User: The target is a bacterial molecular chaperone of the TorD family.

Target sequence: MKTSVPTDTALLATLTNRASAYRLFSRLFLRPLSGDEVEALASMNLERESEALGAGSLLAEGFNDMGRGLHRRHSGTQRLLSTDYTMCFDGVSSFQGLVAVPYASVFGGSITGEKAVLFQEPRDRDLAAYRREGIAADSGLRLPEDHISFELSFMADLSDKARDAVEAKDFAEALRLMDASGDFLENHILSWYGSFYDLATKIIDTRFYRGVLKATYGYLQADETTIGELRAALS

Starting minibinder: MSEERRRRRRRRRRRMRKDVESFIKYLEELAEEYGDDDIKEQAERLKELLKADKDGSNDLLLELKVFMIVAWLKAKLKIKKKK

Modelled complex:
Amino acid sequence: MKTSVPTDTALLATLTNRASAYRLFSRLFLRPLSGDEVEALASMNLERESEALGAGSLLAEGFNDMGRGLHRRHSGTQRLLSTDYTMCFDGVSSFQGLVAVPYASVFGGSITGEKAVLFQEPRDRDLAAYRREGIAADSGLRLPEDHISFELSFMADLSDKARDAVEAKDFAEALRLMDASGDFLENHILSWYGSFYDLATKIIDTRFYRGVLKATYGYLQADETTIGELRAALS
Amino acid sequence: MSEERRRRRRRRRRRMRKDVESFIKYLEELAEEYGDDDIKEQAERLKELLKADKDGSNDLLLELKVFMIVAWLKAKLKIKKKK
């Protein structure tokens, strides 16, 4: 007789998958790909692999676009991708005077009629969330803590902590961590990513980075459902 | 500061490798349970990728492969469940 509660092994696999996804997208936004990373991604045949992600979904479209963007790569491809990254995500190019730098503080004011000036707090809110969970916001050189890459890395770290809690049979702590994950996803990432996405897709030139934007958005939306399922299973 | 950052990266990487090893075991158990050679092959591919990863040069590919395998599994197992 099967129980209605997922086995610890299935929970662990789901939490590992979430961490992997968030780290993948975090890295894709952190800095341009190296030549070795371009070759590694191209070796995956992402176009074919995307077929498993659900036909017509934004996630599947995103990975298909990433794969098609690498389909006919050549010795100059890494430079083209690096330039596109810089022109868009480093704010060198604009659309109608606006730059699509991937920071919550840049887009935080577009959610309501409350002006952007009121939303210098998104960076502080991110810092508070990171500190509350004991997760170092590795700001490194030149990147503020509300950069999408750090927000995504935080989601991955929360998934790792939840996995540790499940391994320790501390299901109350695993549930708390999934609650924290849902709150952060909704209020610190999805609160602004759509606005960033809309602008970035008008500036980005390569199919590869259009794919990254789509795949990330599709994953963020899918993970709302996954977090809900995990929370129900851990209750 | 830079030294502390490097220590955190090494700890995270060791954790990732341990987690991927556990995920491989999960795949192997599923392959046995369903008698499914395709699942077994995915586990073997991931093992080889992990073994080849000496200094983290394959971290991006490892994360991608783990992610894609779960998506593939969900589709495969949904089909089997439907009969």

All structures and binding changes here are computational predictions, not measurements. What do the binder replacements E63N and A75K do?

Model: They are predicted to stabilize the complex, so this variant becomes the baseline. On binder helix 3, N63 keeps the hydrogen bond to target S20 and packs against L24 instead of R23. A shorter, neutral side chain may suit that partly hydrophobic spot. K75 only grazes the target, though neither replacement is isolated.

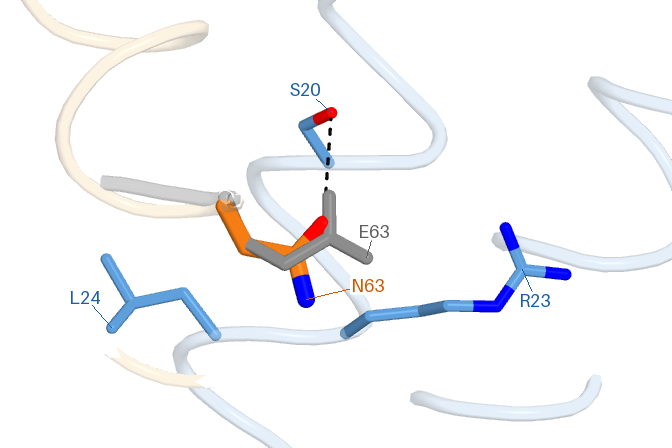
E63N beside target S20, R23 and L24, with the old side chain gray, the new one orange and target residues blue. In every panel, a dashed line is a polar contact in that particular model; some don't hold up in repeat predictions, and the text doesn't count them.

User: What about R12M, L60F and L64M?

Model: The modelled interaction gets much weaker. On helix 1, M12 cannot form the salt bridge that R12 makes with target D157, a plausible cause. F60 and M64 keep the same neighbors as the leucines, although the bulkier ring may fit less well.

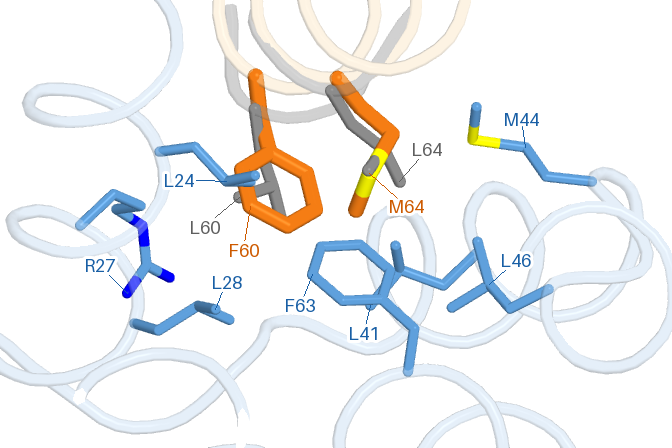
L60F and L64M with target L24, R27, L28, L41, M44, L46 and F63.

User: And R5Q, D19N and S22E?

Model: These are expected to help, and all three enter the baseline. D19 sits unfavorably near target D160 while forming a salt bridge with R163; neutral N19 hydrogen-bonds to both. E22 adds packing against target R163, though near the like-charged E167. Together these may outweigh the salt bridge to target D138 that Q5 gives up.

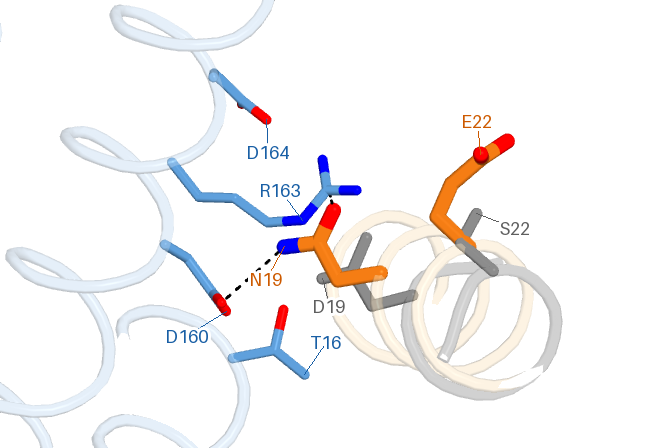
D19N and S22E with target T16, D160, R163 and D164.

User: How do N63S, F67S and M68L fare?

Model: They are predicted to destabilize the complex severely. Binder F67 packs among target A21, L53, L59, F63 and Y219, a hydrophobic pocket that serine probably leaves mostly empty. S63 also loses the hydrogen bond to target S20, and L68 trades target L53 for L46.

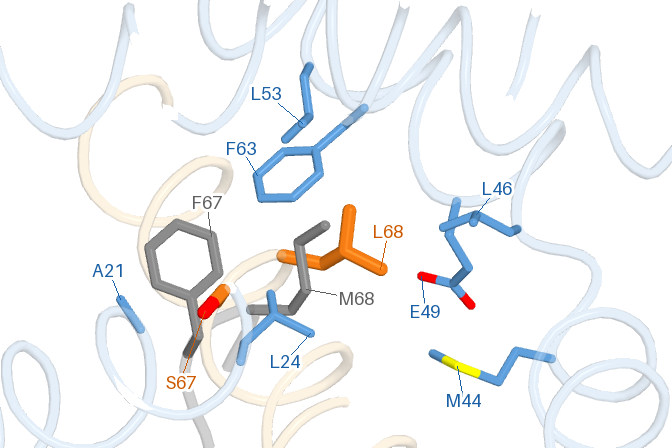
F67S and M68L with target A21, L24, M44, L46, E49, L53 and F63.

User: What happens with K18I and L60I?

Model: Predicted binding is essentially unchanged, and the baseline stays. I60 touches the same target residues as leucine. I18 loses a salt bridge to target E167 but also escapes the like charge of R163, which now pairs with binder E22. These effects may cancel.

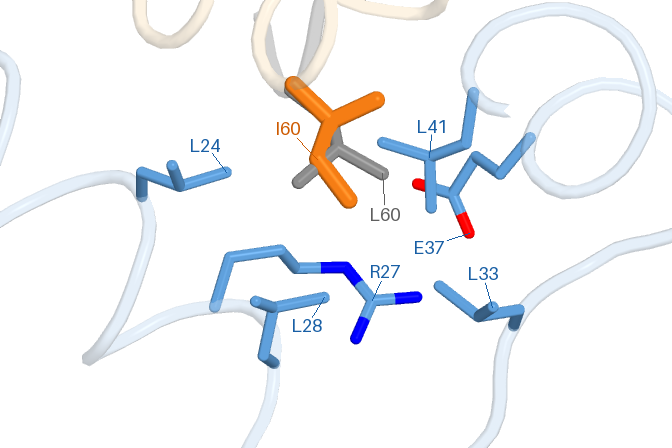
L60I with target L24, R27, L28, L33, E37 and L41.

User: What about R15W, M16L and N63Q?

Model: The combination is expected to hurt. W15 reduces a salt bridge with target D164 to a hydrogen bond, and an aromatic ring likely suits this acidic patch less than arginine. L16 still packs against target R23. Q63 keeps the bond to target S20 but shifts from L24 to R23.

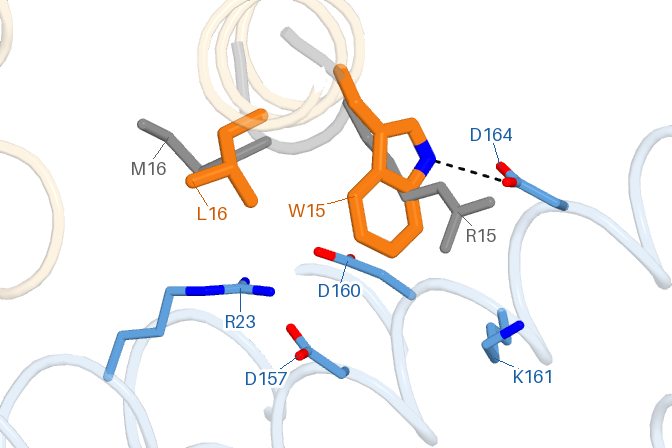
R15W and M16L with target R23, D157, D160, K161 and D164.

User: And Q5R with R9K?

Model: The modelled interaction stays about as strong, so neither is kept. R5 regains its salt bridge to target D138, while K9 loses the salt bridge and backbone hydrogen bond that R9 makes to that same loop residue. One contact may simply substitute for the other.

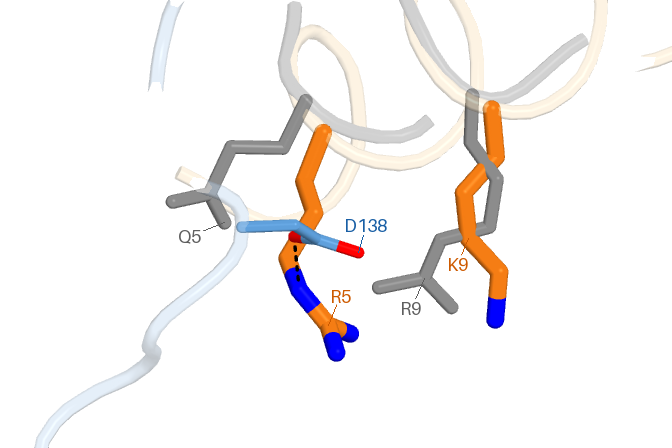
Q5R and R9K with target D138.

User: What do L60F, M68F and K80Y do?

Model: They are predicted to destabilize the complex. F60 gains no partners. F68 reaches target M44 and L46 as well, but binder L64 loses target L46 and F63, suggesting that the added bulk disturbs neighboring packing. Position 80 makes no lasting contact either way.

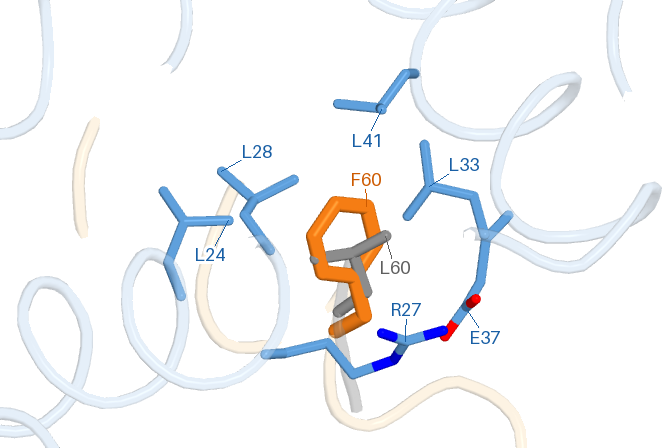
L60F with target L24, R27, L28, L33, E37 and L41.

User: How about R9K with L64M?

Model: This is expected to make little difference, and the baseline stands. K9 again nearly lets go of target D138. Flexible, hydrophobic M64 keeps the leucine's contacts with target L24, M44, L46 and F63 and adds L41. That apparent tolerance points toward R12M or L60F as the trouble in the earlier variant containing L64M.

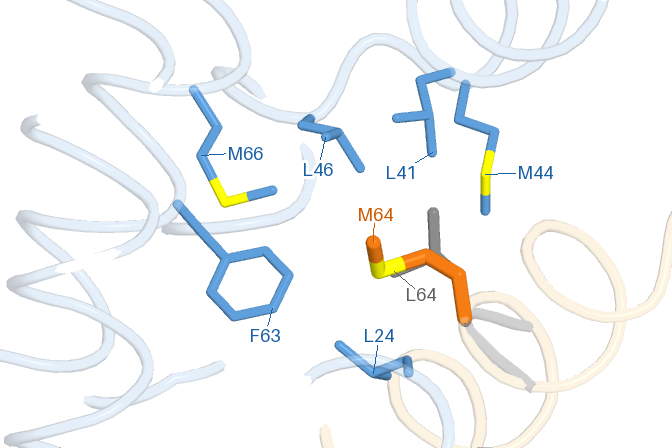
L64M with target L24, L41, M44, L46, F63 and M66.

User: What about R9H, R12H and F67Y?

Model: The modelled interaction gets weaker. The histidines, shorter and mostly uncharged, lose the salt bridges to target D138 and D157 and the hydrogen bonds to the loop backbone. Y67 loses target L53 and L59, perhaps because its hydroxyl fits the hydrophobic pocket poorly. Either effect could contribute.

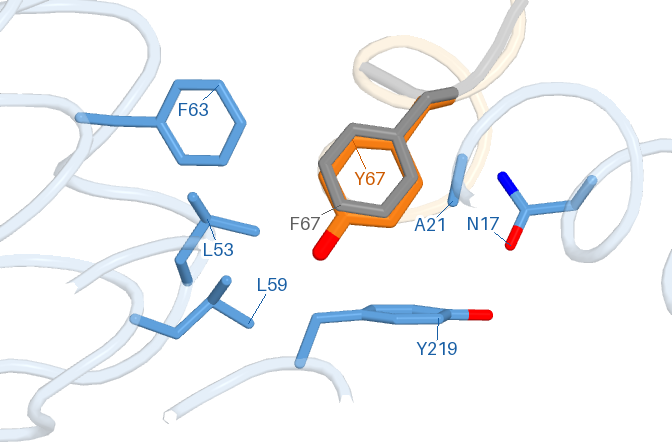
F67Y with target N17, A21, L53, L59, F63 and Y219.

User: And K18M with N63S?

Model: They are expected to hurt badly. S63 still touches target S20 and L24 but lacks the hydrogen bond to S20. M18 loses the salt bridge to target E167, yet so does I18 in a variant with little predicted change, making N63S the likelier cause.

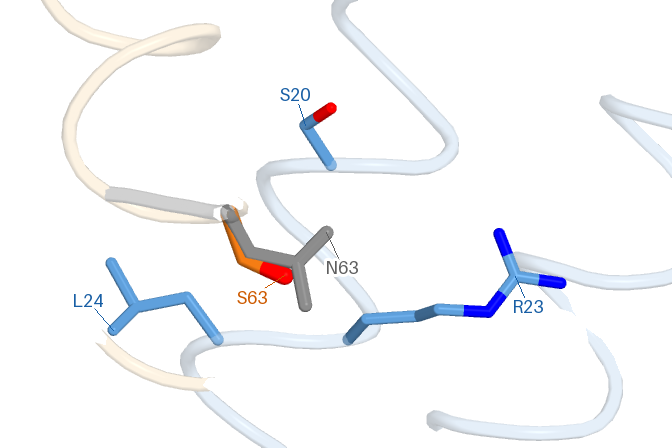
N63S with target S20, R23 and L24.

User: How do N19D, V66A and M68L fare?

Model: The complex is predicted to be far less stable. D19 regains a salt bridge to target R163 but puts a negative charge back beside D160. A66 barely reaches target S20, and L68 loses target L53 and F63. Binder N63 also loses its hydrogen bond, so the damage may be shared.

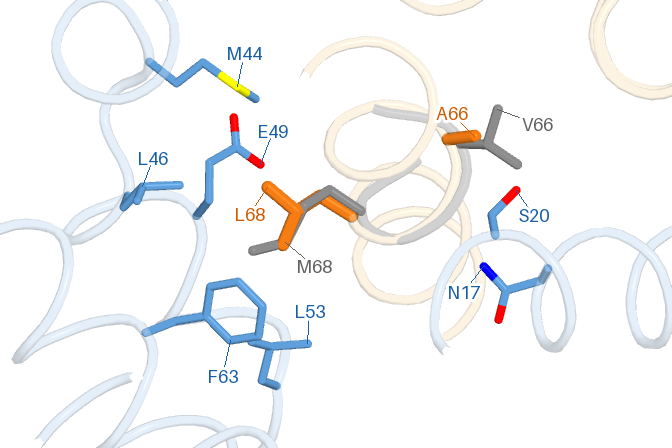
M68L and V66A with target N17, S20, M44, L46, E49, L53 and F63.

User: What happens with F23Y and V66N?

Model: The modelled interaction weakens. Y23 keeps target A13 but loses T16. N66 gains a hydrogen bond to target S20 while the backbone bond to N17 disappears. Added polarity may suit these packing positions poorly, though the two effects cannot be separated.

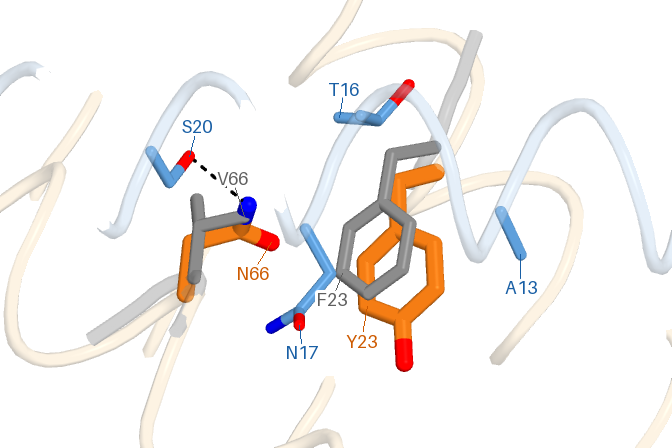
V66N and F23Y with target A13, T16, N17 and S20.

User: What about L60K and N63K?

Model: They are predicted to destabilize the complex greatly, and no reliable binding arrangement emerges, so the new contacts are unknown. In the baseline, L60 lies against target L24, L28 and L41, with R27 alongside, and N63 bonds to target S20. Lysines would plausibly bury charge near target R23 and R27.

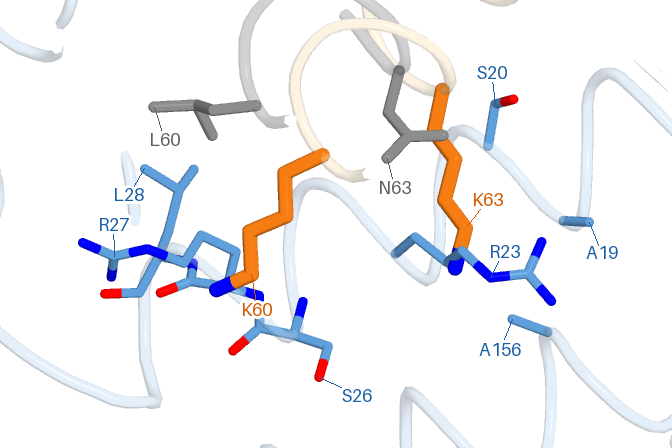
L60K and N63K laid onto the baseline's pose, with target A19, S20, R23, S26, R27, L28 and A156.

User: And N58L, L60M and I79E?

Model: The modelled interaction gets stronger, and this variant becomes the baseline. M60 keeps target L24, R27, E37 and L41 and reaches L33 in place of L28, so a long, flexible side chain may fit better. Positions 58 and 79 have no persistent target contacts, but indirect effects remain possible.

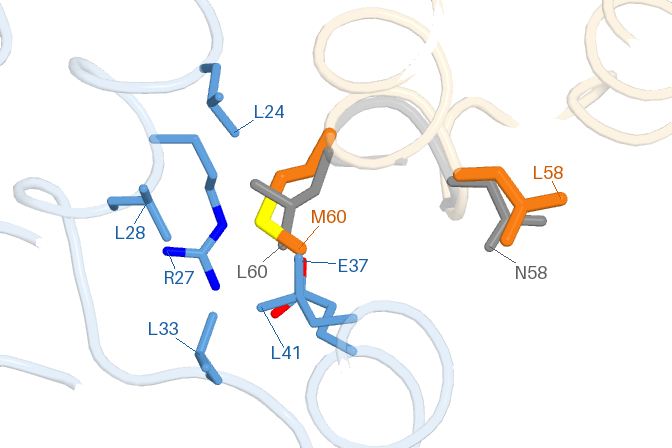
L60M and N58L with target L24, R27, L28, L33, E37 and L41.

User: What do Y26E, L61F and N63K do?

Model: They are expected to hurt severely, with no trustworthy placement of the binder. E26 removes a ring that packs against target V5, T9, A10 and A13, and F61 adds bulk where leucine meets target A40 and M44. N63K is common to both variants lacking a reliable pose, which makes it a suspect without proving it responsible.

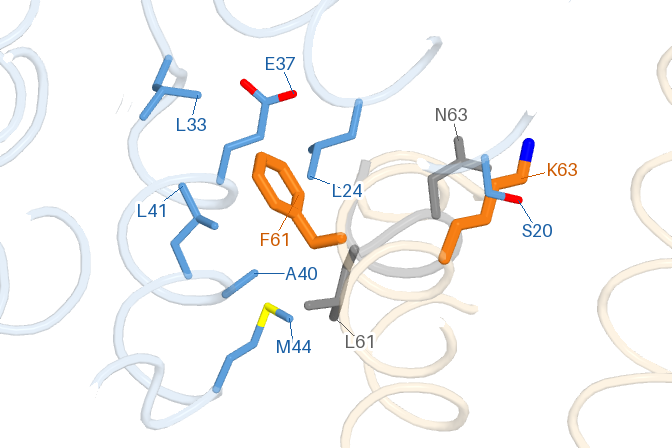
L61F and N63K with target S20, L24, L33, E37, A40, L41 and M44.

User: Which design is best overall?

Model: The one carrying R5Q, D19N, S22E, N58L, L60M, E63N, A75K and I79E. Its predicted binding is far stronger than the starting design's, and its interface is modelled with confidence.

Final sequence: MSEEQRRRRRRRRRRMRKNVEEFIKYLEELAEEYGDDDIKEQAERLKELLKADKDGSLDMLLNLKVFMIVAWLKKKLKEKKKK

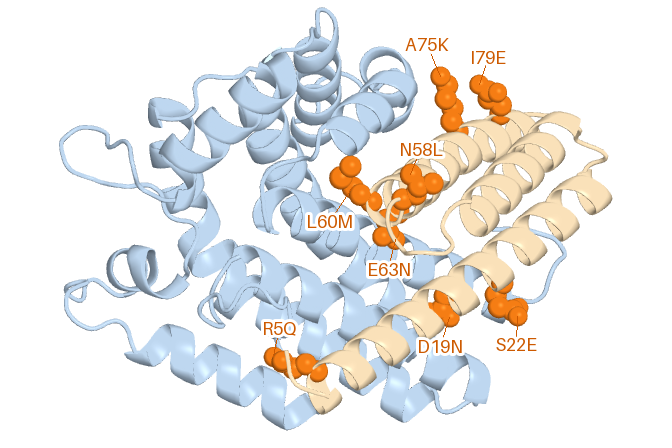
The final complex, with the target pale blue, the binder pale orange and side chains that differ from the start as orange spheres.

User: What does this target want from a binder?

Model: On binder helix 3, the predictions favor hydrophobic packing: methionine at 60, leucine at 61, leucine or methionine at 64, valine at 66, methionine at 68, and F67 in the pocket around target L53, L59 and F63. Among these, N63 supplies a neutral hydrogen bond to target S20.

On helix 1, they favor arginines at 12 and 15 facing target D157 and D164, neutral N19 between target D160 and R163, and F23 and Y26 against the surface around target A13. Binder positions 5, 9 and 18 appear more forgiving.

They disfavor serine or lysine at 63, lysine at 60, phenylalanine at 60 or 68, smaller or more polar residues at 66 and 67, and loss of the charge at 12 or 15. Because every variant combines replacements, each of these preferences is an inference.